Biochemist: The target is ubiquitin-like protein 5, and the binder is an antibody Fv, numbered sequentially along each chain.

Target: MIEVVCNDRLGKKVLVKCNTDDTIGDLKKLIAAQTGTHWNKIVLKKWYTIFKDHVSLGDYEIHDGMNLELYYQ

Starting design: VH: QVQLVQSGAEVKKPGSSVKVSCKASGGSFKGHWMNWVRQAPGQGLEWMGGILPILGDTNYAQKFQGRVTITADKSTSTAYMELSSLRSEDTAVYYCARPIGPINSISNVLDVWGQGTTVTVSS VL: QSVLTQPPSASGTPGQRVTISCSGSSSNIGASGVNWYQQLPGTAPKLLIYDNNKRPSGVPDRFSGSKSGTSASLAISGLQSEDEADYYCAADDKSEEVSVFGGGIKLTVL

The two are predicted to dock like this:
Amino acid sequence: MIEVVCNDRLGKKVLVKCNTDDTIGDLKKLIAAQTGTHWNKIVLKKWYTIFKDHVSLGDYEIHDGMNLELYYQ
Amino acid sequence: QVQLVQSGAEVKKPGSSVKVSCKASGGSFKGHWMNWVRQAPGQGLEWMGGILPILGDTNYAQKFQGRVTITADKSTSTAYMELSSLRSEDTAVYYCARPIGPINSISNVLDVWGQGTTVTVSS
Amino acid sequence: QSVLTQPPSASGTPGQRVTISCSGSSSNIGASGVNWYQQLPGTAPKLLIYDNNKRPSGVPDRFSGSKSGTSASLAISGLQSEDEADYYCAADDKSEEVSVFGGGIKLTVL
Repeated sequence: MIEVVCNDRLGKKVLVKCNTDDTIGDLKKLIAAQTGTHWNKIVLKKWYTIFKDHVSLGDYEIHDGMNLELYYQ
Repeated sequence: QVQLVQSGAEVKKPGSSVKVSCKASGGSFKGHWMNWVRQAPGQGLEWMGGILPILGDTNYAQKFQGRVTITADKSTSTAYMELSSLRSEDTAVYYCARPIGPINSISNVLDVWGQGTTVTVSS
Repeated sequence: QSVLTQPPSASGTPGQRVTISCSGSSSNIGASGVNWYQQLPGTAPKLLIYDNNKRPSGVPDRFSGSKSGTSASLAISGLQSEDEADYYCAADDKSEEVSVFGGGIKLTVL
């Protein structure tokens, strides 16, 4: 169980508890539940990387407390 | 603690290519942006580009777009930077650099640096 | 050419406070964290400050960073002769999705 910090363009933070075995798609669904958006409208980035839905958090080496950038399409 | 060891100095002729390697050891490799930064003699630092090795995503500075190719080999924890169509102004020290995993930066941060590789382009 | 702007040089005397500036735009300093690097002669750069004002382990607290709008500053208090080095600011440019450096500033300790 890790907690990631998803930061939107307005400076709002969405704190999400998840597992490293979860996919980026799973994380988007957790964010959608907290924010009231549809998961497929969510884009997650870190610096220059757009995270792909089918890849696990563990494969991207996303760690506890990591800041992710949250965008809506 | 992760360490970055680069390949040795190179002397090249104009119009040729150079490929510099950067081997990471003592830490995780595939989930960390590996950056390439160069410094011409007496000049400042210049970001060239980088790679996230896990899926091979790259970003390049516009100045080097079309001449630089950055790759990574996850099985050897080694990143490569190839610069083609070399000119005398490409004479520089070339560094690889990346974050150390514990730093939770919201921006690209270059906490660990390789020792540098001197590339000299002369006729 | 779209680099962050720094003056080419600065100087100070031991014990004094020196402030080193860095100017950018809304797409870089205005949108992302600013990092600072120290480069001693003949060596690779070393991270000094990240995310505007955070110090990595081992960096003395006489080094501090700040940001206001599209400008950033590095302050060095209690200046020492070993602080004579080149200093670079850096930030991500969010519109170009690249990293950018300042031109560097040579600090001389008199």

Where does the antibody sit?

Structural biologist: On a site made largely of loops, spanning target Lys45 to Glu69, with aromatic residues flanked by charged ones. Nothing here is measured; the structures and all effects on binding are computed predictions.

Biochemist: The starting design is our first reference. Light Glu97 forms a salt bridge with target Lys45. True or false: light E97V would outperform the reference.

Structural biologist: False, it is predicted to underperform. No reliable pose emerges, but valine cannot pair with lysine's charge, which probably explains the loss.

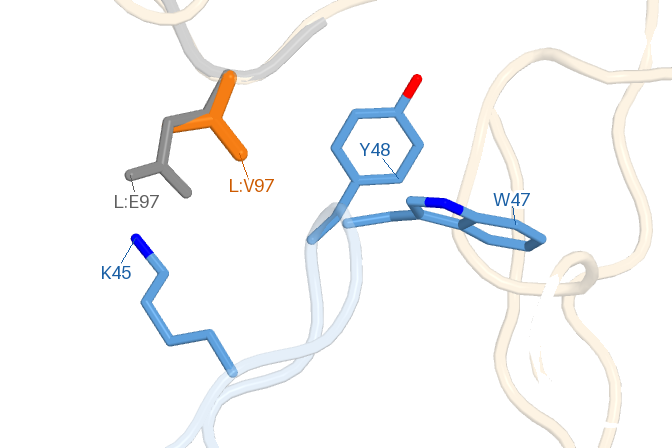
Light E97V overlaid on the reference pose near target Lys45, Trp47 and Tyr48, with the old side chain gray, the new one orange and target residues blue. These views use one predicted model apiece and draw its polar contacts as dashes; only those that persist from model to model count as bonds in the text.

Biochemist: Heavy Ser107, in CDR-H3, hydrogen-bonds through its backbone to target Trp47. Is S107D likely to make the antibody stickier?

Structural biologist: No, it is predicted to be less sticky. Its placement is uncertain, though a charge may be costly to bury beside tryptophan.

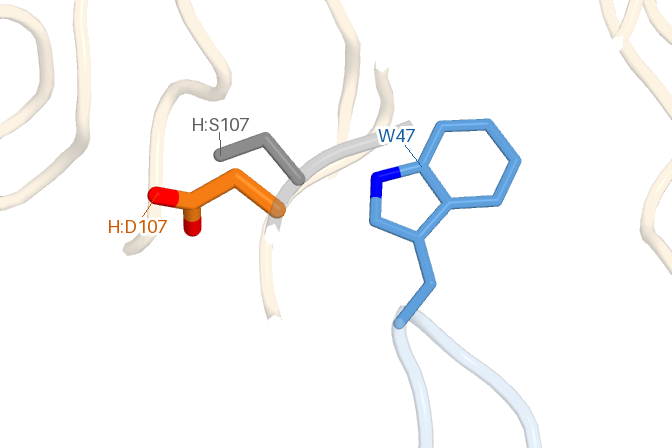
Heavy S107D beside target Trp47.

Biochemist: Back to light Glu97 in CDR-L3, the partner of target Lys45. True or false: E97I weakens binding.

Structural biologist: True, predicted binding is far weaker, with no dependable pose. Both hydrophobic replacements fare badly, suggesting that the negative charge matters.

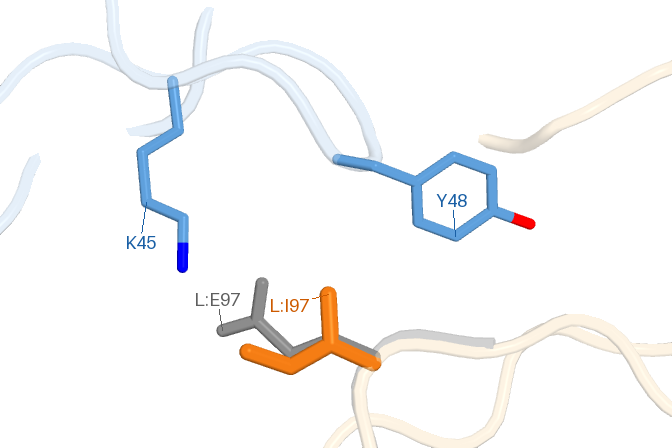
Light E97I overlaid on the reference pose near target Lys45 and Tyr48.

Biochemist: Heavy Gly31, in CDR-H1, just grazes target Tyr60 and Glu61. Tell me if G31S compromises binding.

Structural biologist: Yes, severely, in the prediction. The geometry is unresolved; perhaps the loop needs glycine's small size or backbone freedom.

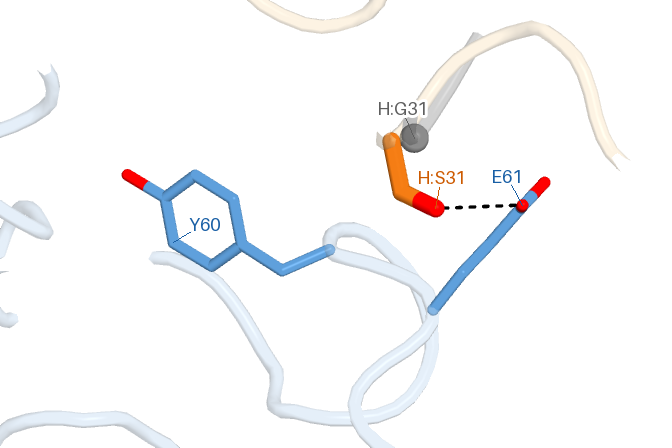
Heavy G31S beside target Tyr60 and Glu61.

Biochemist: Would heavy S107I, at the serine whose backbone bonds to target Trp47, outperform the reference?

Structural biologist: No, it is predicted to do far worse and cannot be placed reliably. A branched side chain may disturb that backbone contact.

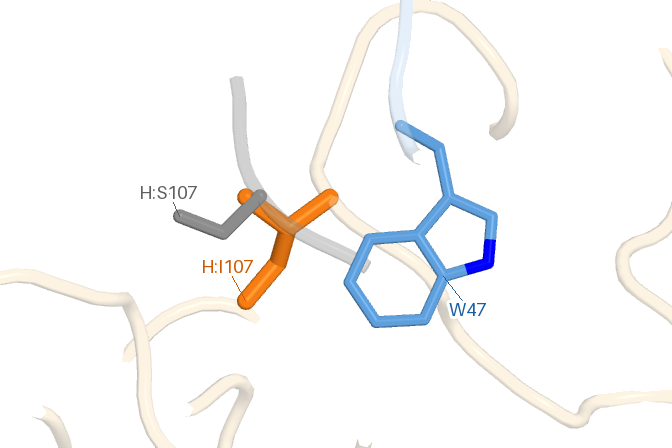
Heavy S107I beside target Trp47.

Biochemist: Heavy Asn104 hydrogen-bonds to target Gly65 and Asn67 and rests against Met66, while heavy Ser107 bonds to target Trp47. Is N104W+S107Y likely to be stickier?

Structural biologist: No, expect it to be much less sticky. No clear pose results. Two large rings may crowd CDR-H3, but their effects cannot be separated.

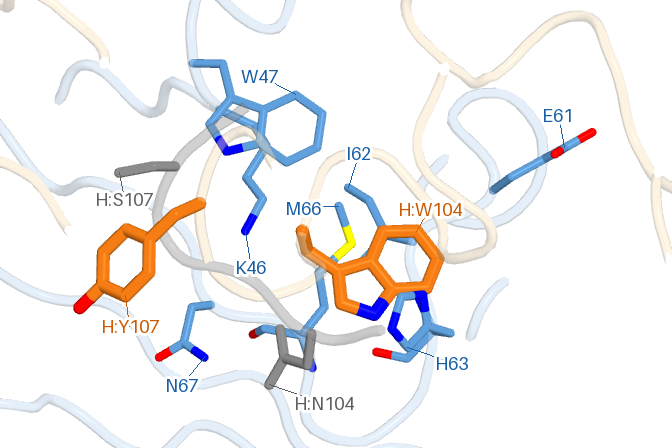
Heavy N104W+S107Y overlaid on the reference pose, with target residues including Trp47, Met66 and Asn67.

Biochemist: Heavy Leu52, in CDR-H2, lies against target Thr49. Heavy Asn108, in CDR-H3, touches target Trp47 and Tyr48, hydrogen-bonding to the latter. True or false: L52Y+N108I weakens binding.

Structural biologist: True, modelled binding falls sharply, and the arrangement is uncertain. The added bulk, the loss of asparagine's amide, or both could be responsible.

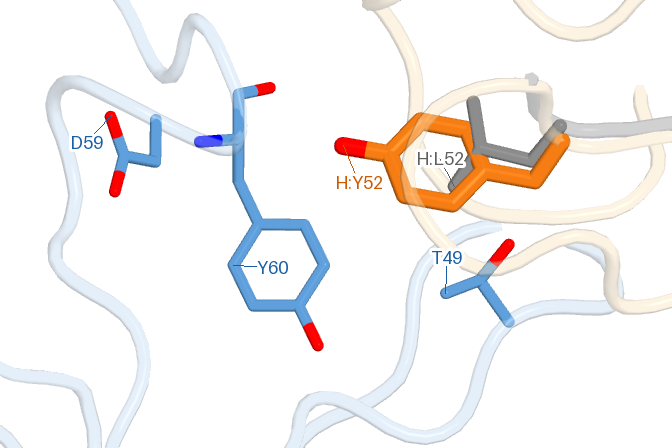
Heavy L52Y overlaid on the reference pose near target Thr49, Asp59 and Tyr60.

Biochemist: Heavy Ser28, in CDR-H1, hydrogen-bonds to target Glu61. Tell me if S28T compromises binding.

Structural biologist: Yes, it is predicted to. Threonine keeps the hydroxyl, and without a trustworthy pose the contacts offer no explanation.

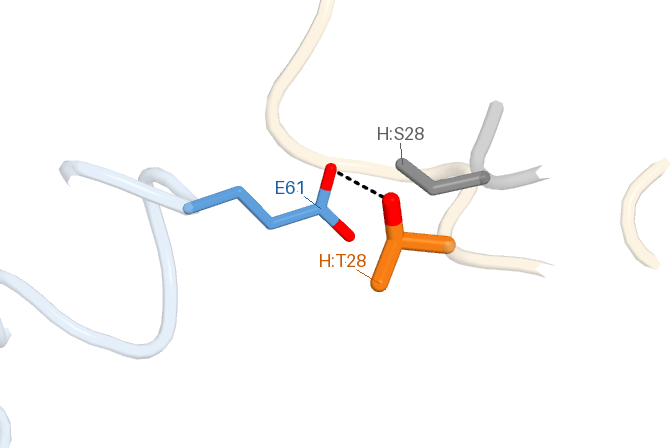
Heavy S28T beside target Glu61.

Biochemist: Heavy N108A trims the asparagine lying against target Trp47 and Tyr48. True or false: it would outperform the reference.

Structural biologist: False, it is predicted to fall far behind, with no settled pose. Losing the packing and the hydrogen bond may be costly in this reference.

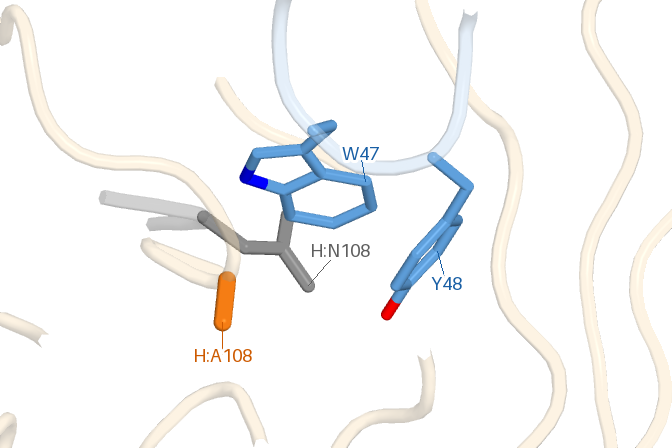
Heavy N108A beside target Trp47 and Tyr48.

Biochemist: Heavy His32, in CDR-H1, only brushes target Glu61. Is H32K likely to make the antibody stickier?

Structural biologist: Yes, it is predicted to be stickier. Lysine forms a salt bridge with that glutamate, apparently outweighing some lost CDR-H3 contacts with target Trp47, Gly65 and Met66. This variant becomes the reference.

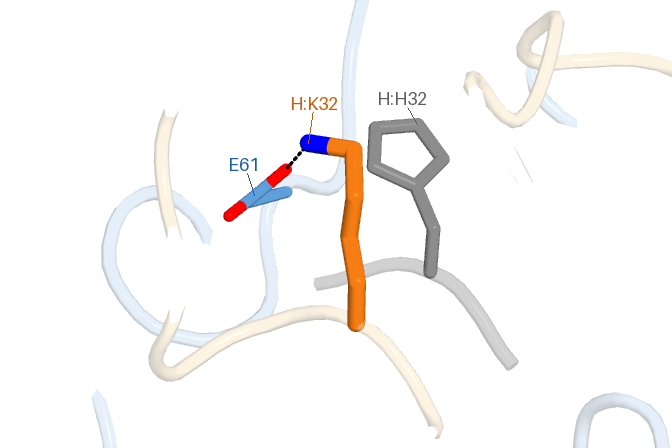
Heavy H32K beside target Glu61.

Biochemist: Heavy Ile54, in CDR-H2, sits against target Asp59 and Tyr60. True or false: I54L weakens binding.

Structural biologist: False, predicted binding strengthens. Leucine keeps the same neighbors, and its different branching may let the interface settle better. Hydrogen bonds return from heavy Asn104 to target Gly65 and heavy Ile106 to target Trp47, and light Ser99 gains one to target Tyr48. The substitution is kept.

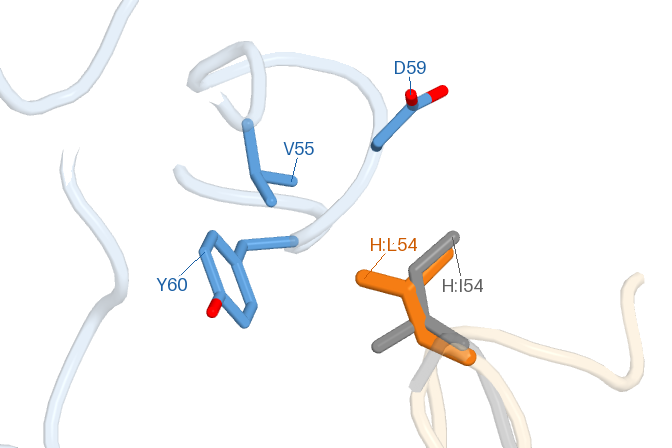
Heavy I54L beside target Val55, Asp59 and Tyr60.

Biochemist: In this reference, heavy Asn108 only skims target Trp47 and Tyr48. Tell me if N108G compromises binding.

Structural biologist: No, predicted binding is about the same. Glycine just reaches target Trp47. Heavy Ser105, Ile106 and Ser107 lose backbone hydrogen bonds, while light Asp92 and Val98 gain contacts with target Trp47 and Tyr48, respectively. That trade may balance out, and the asparagine has less to lose here than when alanine replaces it. The reference keeps Asn108.

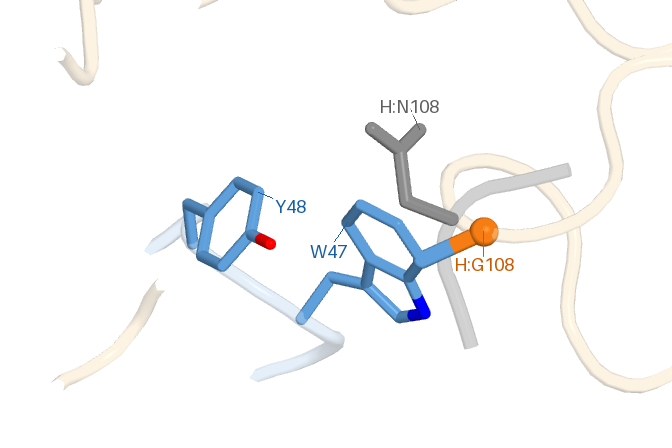
Heavy N108G beside target Trp47 and Tyr48.

Biochemist: Heavy Asn59, in CDR-H2, leans on target Tyr48, and heavy Ile103, in CDR-H3, scarcely meets target His63. Would N59S+I103V outperform the reference?

Structural biologist: Yes, it is predicted to, and both substitutions carry forward. The serine still meets target Tyr48, while the valine has no consistent contact. Heavy Asn108 regains its hydrogen bond to that tyrosine as light Ser99 loses its own. Smaller side chains may ease the fit, but neither earns the credit alone.

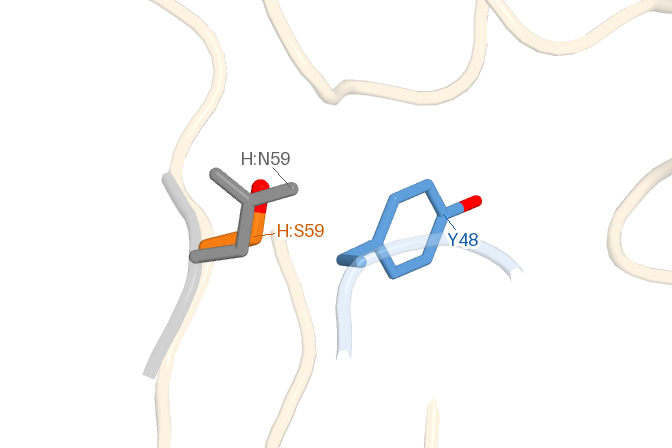
Heavy N59S beside target Tyr48.

Biochemist: The backbone of heavy Gly31 now hydrogen-bonds to target Glu61. Is G31Y likely to be stickier?

Structural biologist: No, it is computed to be far less sticky. The antibody adopts a different pose, with the tyrosine against target Ile50. As with serine, the original arrangement seems to accommodate a side chain poorly.

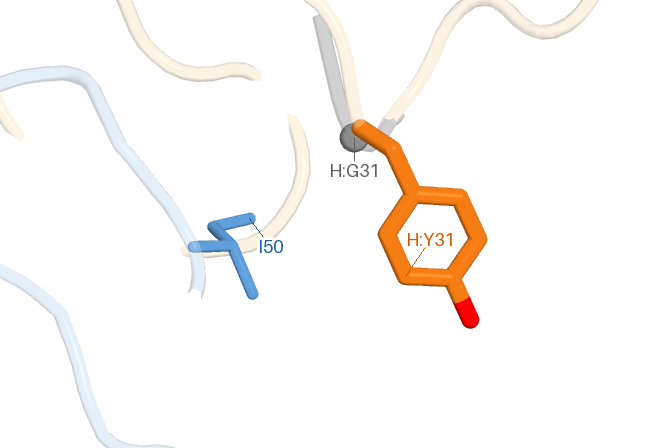
Heavy G31Y beside target Ile50, with the reference antibody overlaid on the new pose.

Biochemist: Heavy K32H restores histidine where lysine pairs with target Glu61. True or false: it weakens binding.

Structural biologist: True, predicted binding is much weaker. Histidine hydrogen-bonds to the glutamate, but the salt bridge and heavy Gly31's backbone bond disappear. Being mostly neutral probably makes histidine the poorer partner.

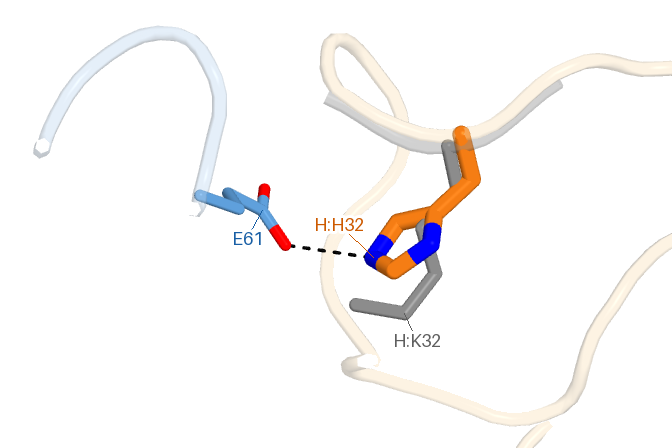
Heavy K32H beside target Glu61.

Biochemist: Tell me if heavy K32R, at that same bridge to target Glu61, compromises binding.

Structural biologist: Yes, the predicted loss is large. Yet arginine keeps the salt bridge, lies against the glutamate and hydrogen-bonds to its backbone. The contacts don't explain this, though charge alone appears insufficient.

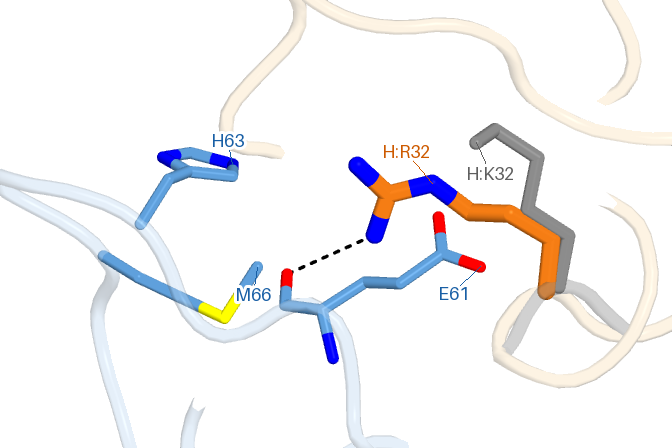
Heavy K32R beside target Glu61, His63 and Met66.

Biochemist: Heavy Ser28 bonds to target Glu61, and heavy Leu54 rests on target Asp59 and Tyr60. True or false: S28R+L54K would outperform the reference.

Structural biologist: False, it is predicted to do far worse, with no convincing pose. Positive charges near acidic residues may not make up for a short hydrogen-bonding side chain or hydrophobic packing. Either substitution could be responsible.

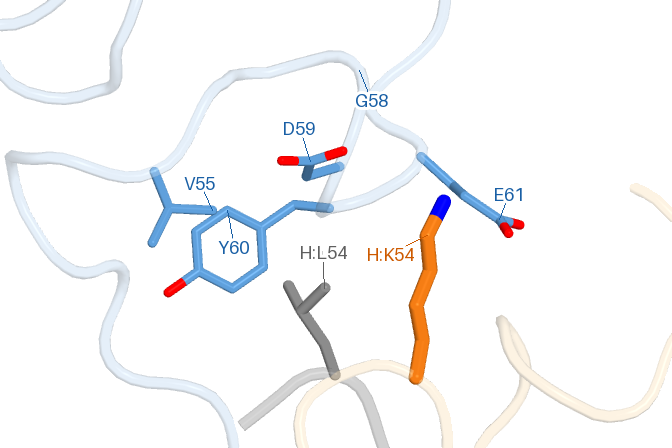
Heavy L54K with target residues including Asp59, Tyr60 and Glu61.

Biochemist: Which design comes out best overall?

Structural biologist: Heavy H32K+I54L+N59S+I103V, with the light chain unchanged. It is predicted to bind far better than the start, and its interface is modelled with confidence.

Final design: VH: QVQLVQSGAEVKKPGSSVKVSCKASGGSFKGKWMNWVRQAPGQGLEWMGGILPLLGDTSYAQKFQGRVTITADKSTSTAYMELSSLRSEDTAVYYCARPIGPVNSISNVLDVWGQGTTVTVSS VL: QSVLTQPPSASGTPGQRVTISCSGSSSNIGASGVNWYQQLPGTAPKLLIYDNNKRPSGVPDRFSGSKSGTSASLAISGLQSEDEADYYCAADDKSEEVSVFGGGIKLTVL

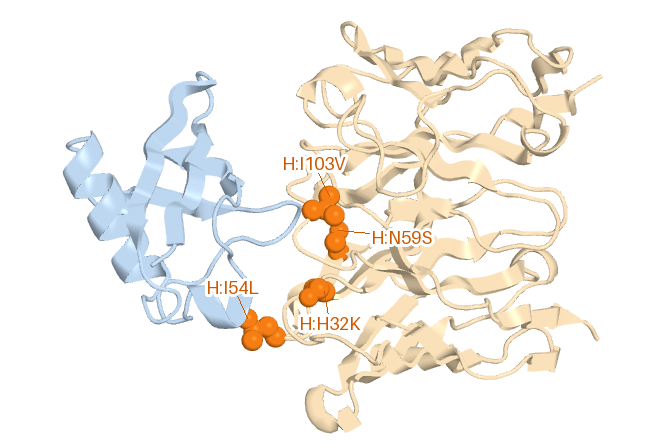
The final complex, with the target pale blue, the antibody pale orange and the side chains of heavy H32K+I54L+N59S+I103V as orange spheres.

Biochemist: So what does this target want from a binder?

Structural biologist: The predictions favor surrounding target Trp47 and Tyr48 with packing and hydrogen bonds. Heavy Trp33, Trp47, Ser59, Pro99 and Val109 supply packing, while heavy Asn108 and light Asp92 bond to the tyrosine. The backbone of heavy residues 105 to 107 holds target Trp47, and heavy Asn104's amide reaches target Gly65 and Asn67. Several of these roles rest on the structure alone.

Around that core, they favor specific charge pairs: heavy Lys32 with target Glu61, and light Glu97 with target Lys45. Heavy Lys30 and light Lys94, neither varied, pair with target Asp59 and Glu69, respectively. Leucine is preferred at heavy 54, glycine at heavy 31, and serine at heavy 28 and 107.

They disfavor hydrophobic replacements at light 97, a side chain at heavy 31, bulk or negative charge at heavy 107, and histidine or arginine at heavy 32. Trimming heavy Asn108 brings no predicted gain and can cost a great deal. Even conservative swaps matter here, so shape appears to count alongside charge.